The target is a cupin type-2 domain-containing protein.

Target sequence: MPDNLFTALPALDPQAAEQFDDLLRRPGLRIERIVSSGQASPPDFWYDQDEGEWVVVLSGSAGLRLEHEAEPRVLRPGDHLDIPPNCRHRVEWTEAGVTTVWLAVFYDA

Starting nanobody, numbered sequentially: QLQLVESGGGLVQAGGSMRLSCAASRNIVRYGLGWHRQAPGKQRELVAKIENKDPDYADSVKGRFTISRDNTKNTVYLQMNSLKVEDTAVYYCAAWNYWYSPFYWGQGTQVTVSS

Backbone model:
């Protein structure tokens, strides 16, 4: 039976934490499923990590802001983005009332 | 359900050094991490925290303790130098999502500094 990224999804609850699931870990590479349902980064918060991160939205939608860009990038199903090492970024929004499923691939700098 | 397990505690002479480790059960990239301590008869207090790459320290340990994280090993460390008898406490590893999850706590590791 193949594993499926759209199973075992939590109930919609924008007051809960986003769900993060480790899918694979290898030297220099990690893959994670992210499940959002209206969560966003807190005001003035930016992620700032040494690992690069390639991310794709598989369902739902989100606005992802890179610090050096004037506007958030809107990601719809199939849209993907490379966030280079040390690139400050934040989730400005995820679609309210909808389960957004992302796949993230972390790679070494 | 993030699980945290501390190690590295024990007995050390004043002026000595010790390194605590905390292993997390999954990817810690998206978490703030920290060390708290509780001495006998005292309330638990923050010792050091690290959010992203930005460490912060209690005044009592500044310059003597260093927090660091290794996201590839899901591990956070506390390097404790120039230890004093007043550093004697149970040290707890903590993790939090930045805005709305409860704190996750380890079981604690005893550090005893003898004169």

All structures and binding outcomes here are computed predictions, and none has been measured.

Under Y98->V in the binder's CDR3, predicted affinity for the target falls sharply. In the starting design, which serves as the parent, Y98 rests against target F45 and Y47, whereas the valine design cannot be placed reliably on the target. A short, branched side chain probably cannot span these aromatic rings. The parent is unchanged.

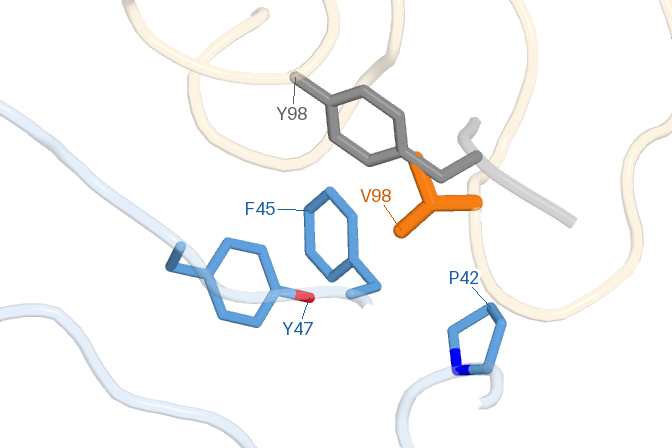
Y98->V beside target P42, F45 and Y47, with the old side chain gray, the new one orange and target residues blue. These views use one predicted model apiece and draw its polar contacts as dashes; some don't hold up in repeat predictions, and the text doesn't count them.

Next to the parent, the R30->H design is predicted to bind better. The CDR1 arginine lies against target F20 and forms salt bridges with target E32 and E53. Histidine gives up the salt bridges but keeps the F20 contact, and both packs against and hydrogen-bonds to E32. Elsewhere, binder T72 now meets target E51, and binder Y100 meets target Q39. A compact polar ring may fit this partly aromatic, partly acidic site better than a long cation. This design becomes the parent.

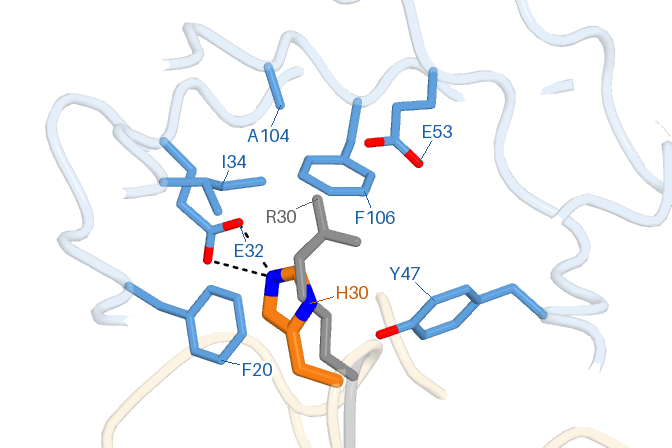
R30->H among target F20, E32, E53 and F106.

With Y100->V in CDR3, computed affinity stays about level. The tyrosine hydrogen-bonds to the backbone of target P14 and lies along Q15, A16, A17 and Q39, while valine reaches only the alanines. Binder N74 also switches its hydrogen bond from target R25 to target R30. The ring's extra reach appears to add little, and the parent keeps Y100.

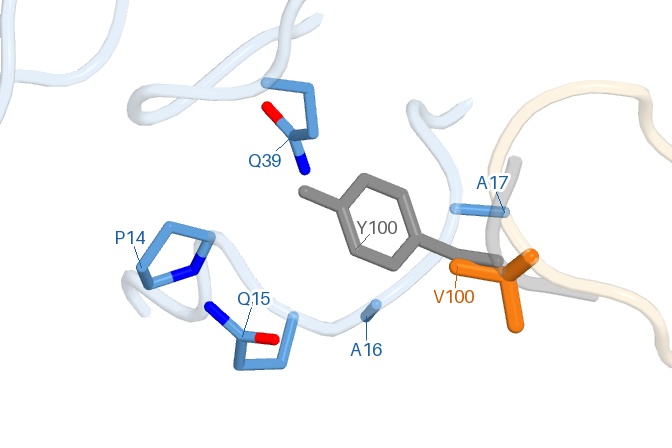
Y100->V with target P14, Q15, A16, A17 and Q39.

K53->F in the binder is expected to lower affinity greatly. The CDR2 lysine forms salt bridges with target D48 and D50, hydrogen-bonds to N86 and contacts Q49. With phenylalanine, no dependable binding orientation emerges, plausibly because a neutral ring offers this acidic loop neither a countercharge nor a hydrogen-bond donor. The edit is dropped.

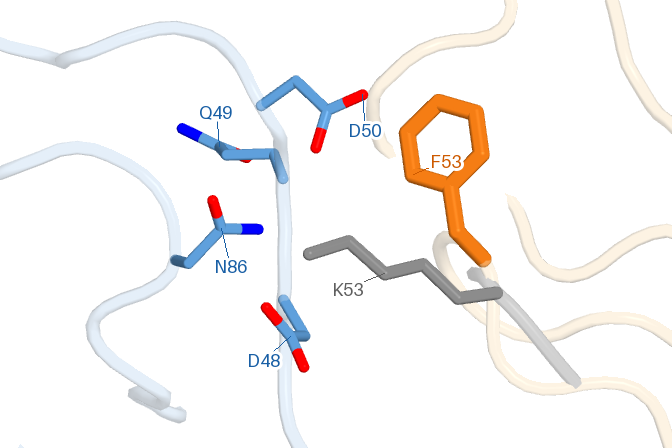
K53->F near target D48, Q49, D50 and N86.

Modelled binding after W99->G is stronger. The CDR3 tryptophan leans on target P42, which glycine only grazes. The contacts do not explain the gain, although removing a bulky ring that makes little contact might let the loop settle more easily. The new parent carries H30 and G99.

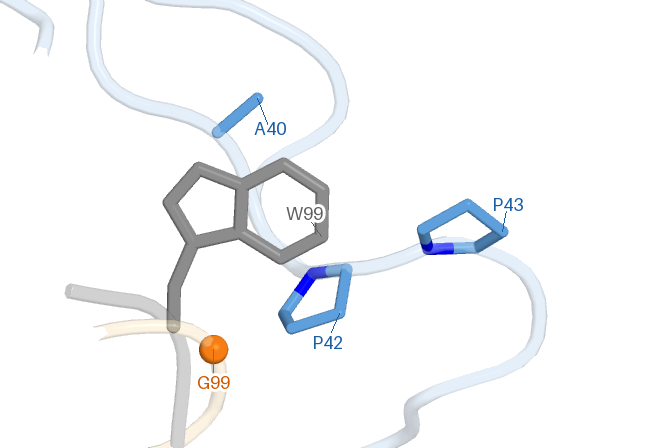
W99->G beside target A40, P42 and P43.

The predicted effect of N52->R is a much weaker interaction. In CDR2, N52 hydrogen-bonds to the backbone of target W46 and D48 and sits against Y47 and D48. The arginine design has no well-defined bound arrangement. Backbone hydrogen bonds demand close, precise spacing, which a much longer side chain probably cannot keep. The parent retains N52.

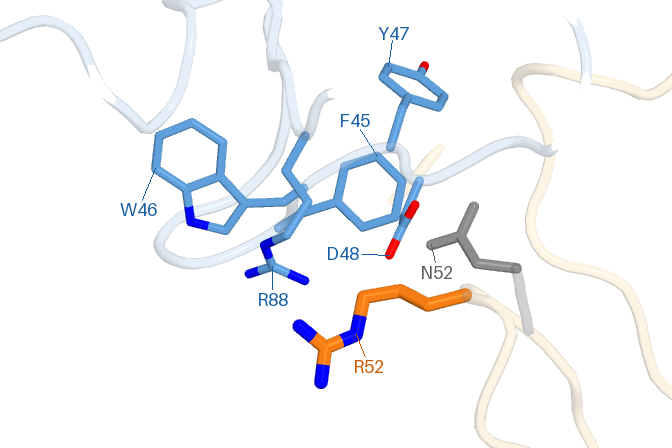
N52->R with target F45, W46, Y47, D48 and R88.

Under R26->L in CDR1, predicted affinity holds roughly steady. Arginine donates a hydrogen bond to the backbone of target F20, while leucine merely brushes target F20 and R30. Binder N27 gains packing against target R30, and binder N74 moves its hydrogen bond there from target R25. The lost bond seems either minor or offset by these shifts. The edit is not carried forward.

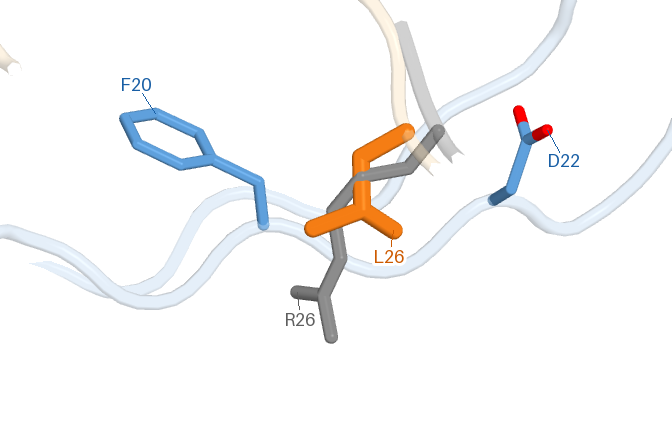
R26->L near target F20 and D22.

Compared with the parent, the H30->D design is predicted to bind far worse. The CDR1 histidine contacts target F20 and hydrogen-bonds to target E32, but aspartate yields no trustworthy complex. It removes the ring and would put a negative charge near E32, making repulsion a likely cause. H30 stays.

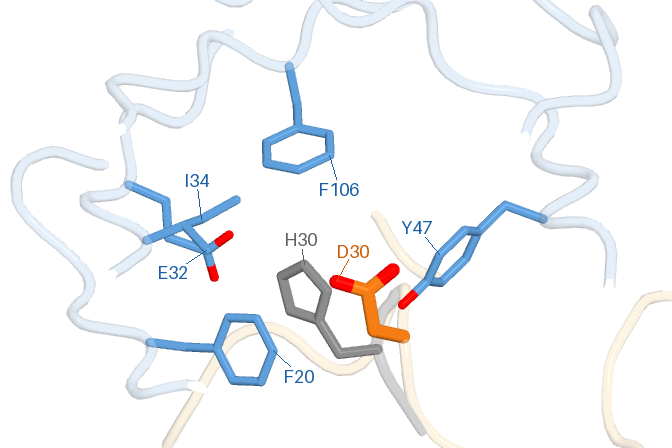
H30->D laid onto the parent's pose, with target F20, E32, I34, Y47 and F106.

With H30->M in the binder, computed affinity drops steeply. The histidine's contacts with target F20 and E32 give way to an uncertain placement of the whole binder. Methionine is uncharged, so repulsion cannot be the only hazard here. Histidine and arginine can both donate a hydrogen bond to E32, whereas methionine and aspartate cannot, suggesting that the site needs a donor. The parent stands.

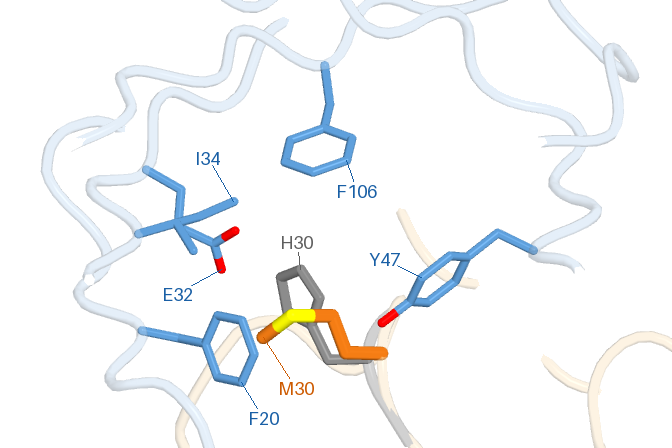
H30->M superimposed on the parent's pose, among target F20, E32, I34, Y47 and F106.

N52->Y in CDR2 is expected to reduce affinity severely. Where asparagine bonds to the backbone of target W46 and D48, tyrosine gives no convincing bound structure. Although target Y47 offers an aromatic neighbour, the large ring probably cannot fit or position its hydroxyl as the small amide is positioned. The edit is discarded.

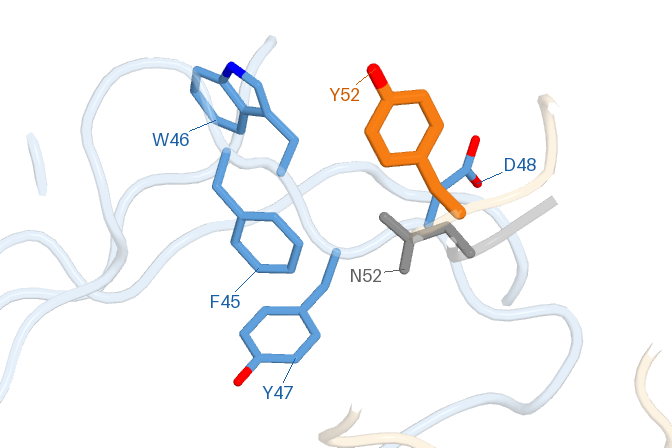
N52->Y beside target F45, W46, Y47 and D48.

Modelled binding after G99->M is about the same. Glycine only skims target P42, while methionine extends from CDR3 to target E18, Q39, A40, S41, Y47 and V91. Binder N97, however, loses its contact with target A17. That loss, or the cost of ordering a flexible side chain, may cancel the added packing. The parent keeps G99.

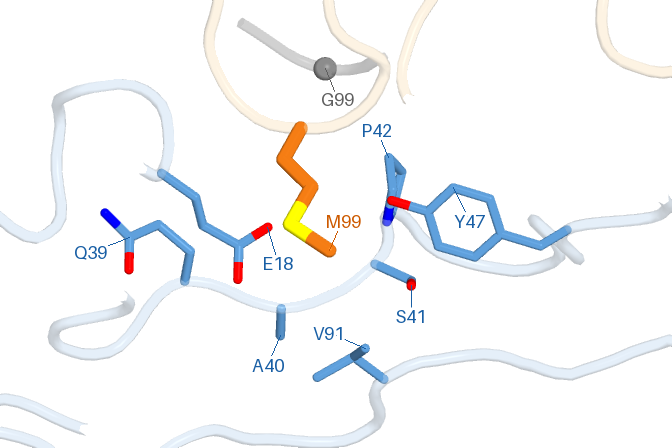
G99->M among target E18, Q39, A40, S41, P42, Y47 and V91.

The predicted effect of N52->I is to weaken the interaction greatly. Isoleucine touches target F45 and D48, but its hydrocarbon side chain cannot make asparagine's hydrogen bonds to the target backbone. Binder K53 and N71 lose packing against target Q49 and E51, respectively, and binder N74 trades target R25 for R30. Since isoleucine is fairly close to asparagine in size, this CDR2 position appears to depend on the amide's bonding as well as on fit. N52 remains.

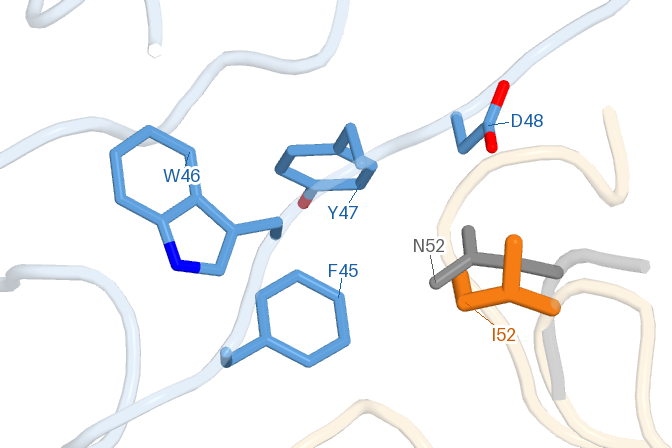
N52->I with target F45, W46, Y47 and D48.

Under N27->D in CDR1, predicted affinity goes down. Asparagine hydrogen-bonds to target R30 and E32. Aspartate forms salt bridges with target R25 and R30 and bonds through its backbone to target D22, but its charge lies close to both D22 and E32. Binder K53 also loses contact with target Q49, and binder N71 loses its backbone hydrogen bond to target R30. Repulsion and these losses seem to outweigh the salt bridges, and the parent is unchanged.

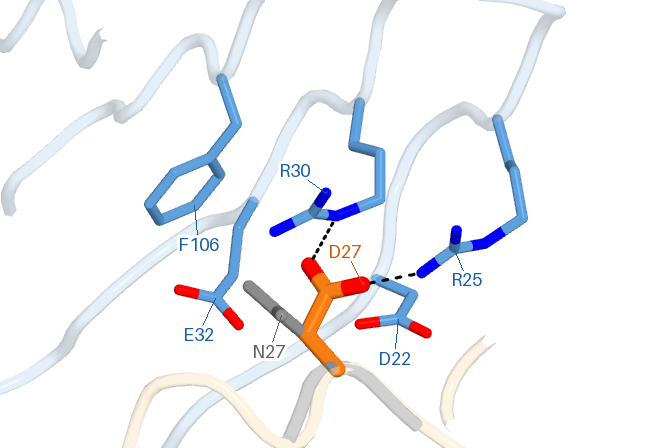
N27->D among target D22, R25, R30 and E32.

Next to the parent, the Y98->E design is predicted to bind far worse. The CDR3 tyrosine covers target P42, F45 and Y47, while the glutamate design finds no reliable position on the target. Burying a carboxylate against this largely nonpolar patch is probably costly. Y98 is retained.

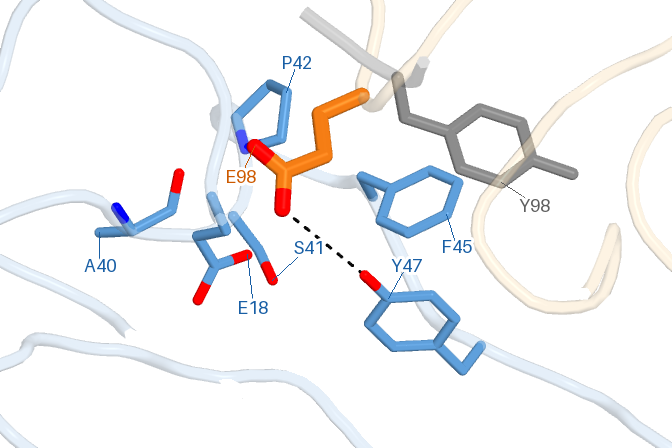
Y98->E near target E18, P42, F45 and Y47.

With S101->P in CDR3, computed affinity rises. The serine has no consistent target contact, and proline only lightly meets target Q15 and A17, so contacts explain little. Proline restricts the backbone and may hold the loop in a shape suited to binding. The edit joins H30 and G99 in the new parent.

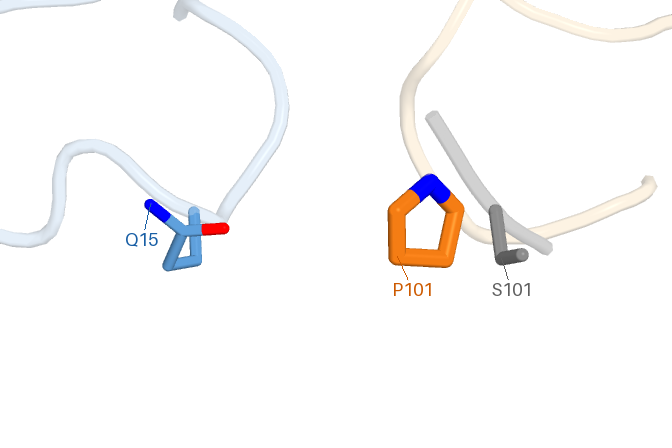
S101->P beside target Q15.

Y98->M in the binder is expected to lower affinity greatly. Of tyrosine's contacts with target P42, F45 and Y47, methionine keeps only F45, and binder N74 loses its hydrogen bond to target R25. Taken with valine and glutamate, this suggests that hydrophobicity alone is insufficient and that the patch suits a broad aromatic ring. The edit is dropped.

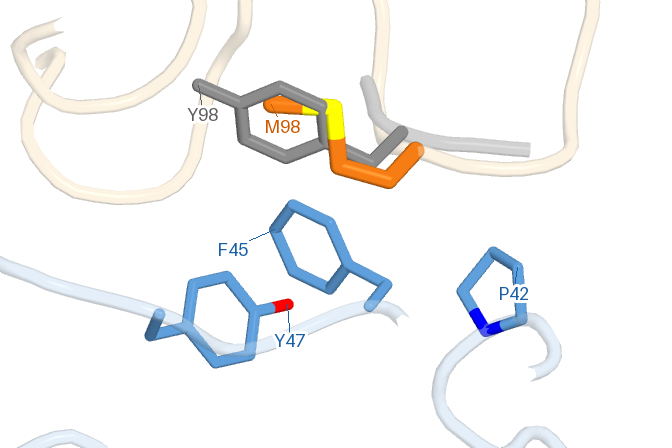
Y98->M with target P42, F45 and Y47.

The best design overall, R30->H + W99->G + S101->P, is predicted to bind far better than the start, with a confidently modelled interface: QLQLVESGGGLVQAGGSMRLSCAASRNIVHYGLGWHRQAPGKQRELVAKIENKDPDYADSVKGRFTISRDNTKNTVYLQMNSLKVEDTAVYYCAAWNYGYPPFYWGQGTQVTVSS

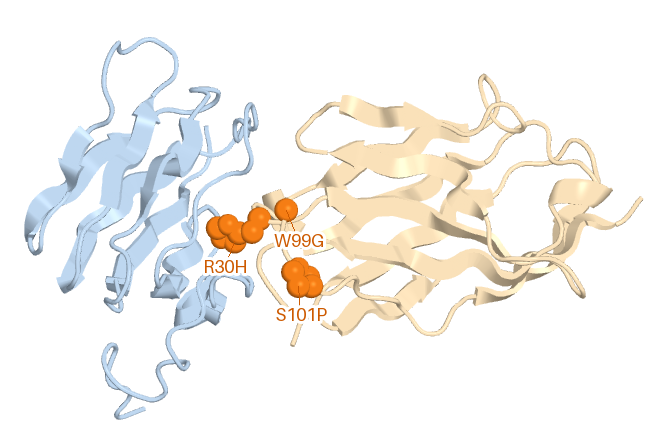
The final complex, with the target pale blue, the binder pale orange and side chains that differ from the start as orange spheres.

The predictions favor an interface carried by binder positions 30, 52, 53 and 98. Position 30 prefers a compact hydrogen-bond donor, histidine, against target F20 and E32. Position 52 calls for asparagine's small amide at the backbone of target W46 and D48, position 53 for a positive charge by target D48 and D50, and position 98 for an aromatic ring over target P42, F45 and Y47. In CDR3, the predictions also prefer glycine or methionine to tryptophan at 99 and proline to serine at 101. Leucine at binder position 26 and valine at 100 are tolerated. The predictions disfavor acidic side chains at binder positions 27, 30 and 98, nonpolar replacements at 30, 52 and 53, large residues at 52, and aliphatic substitutes for Y98.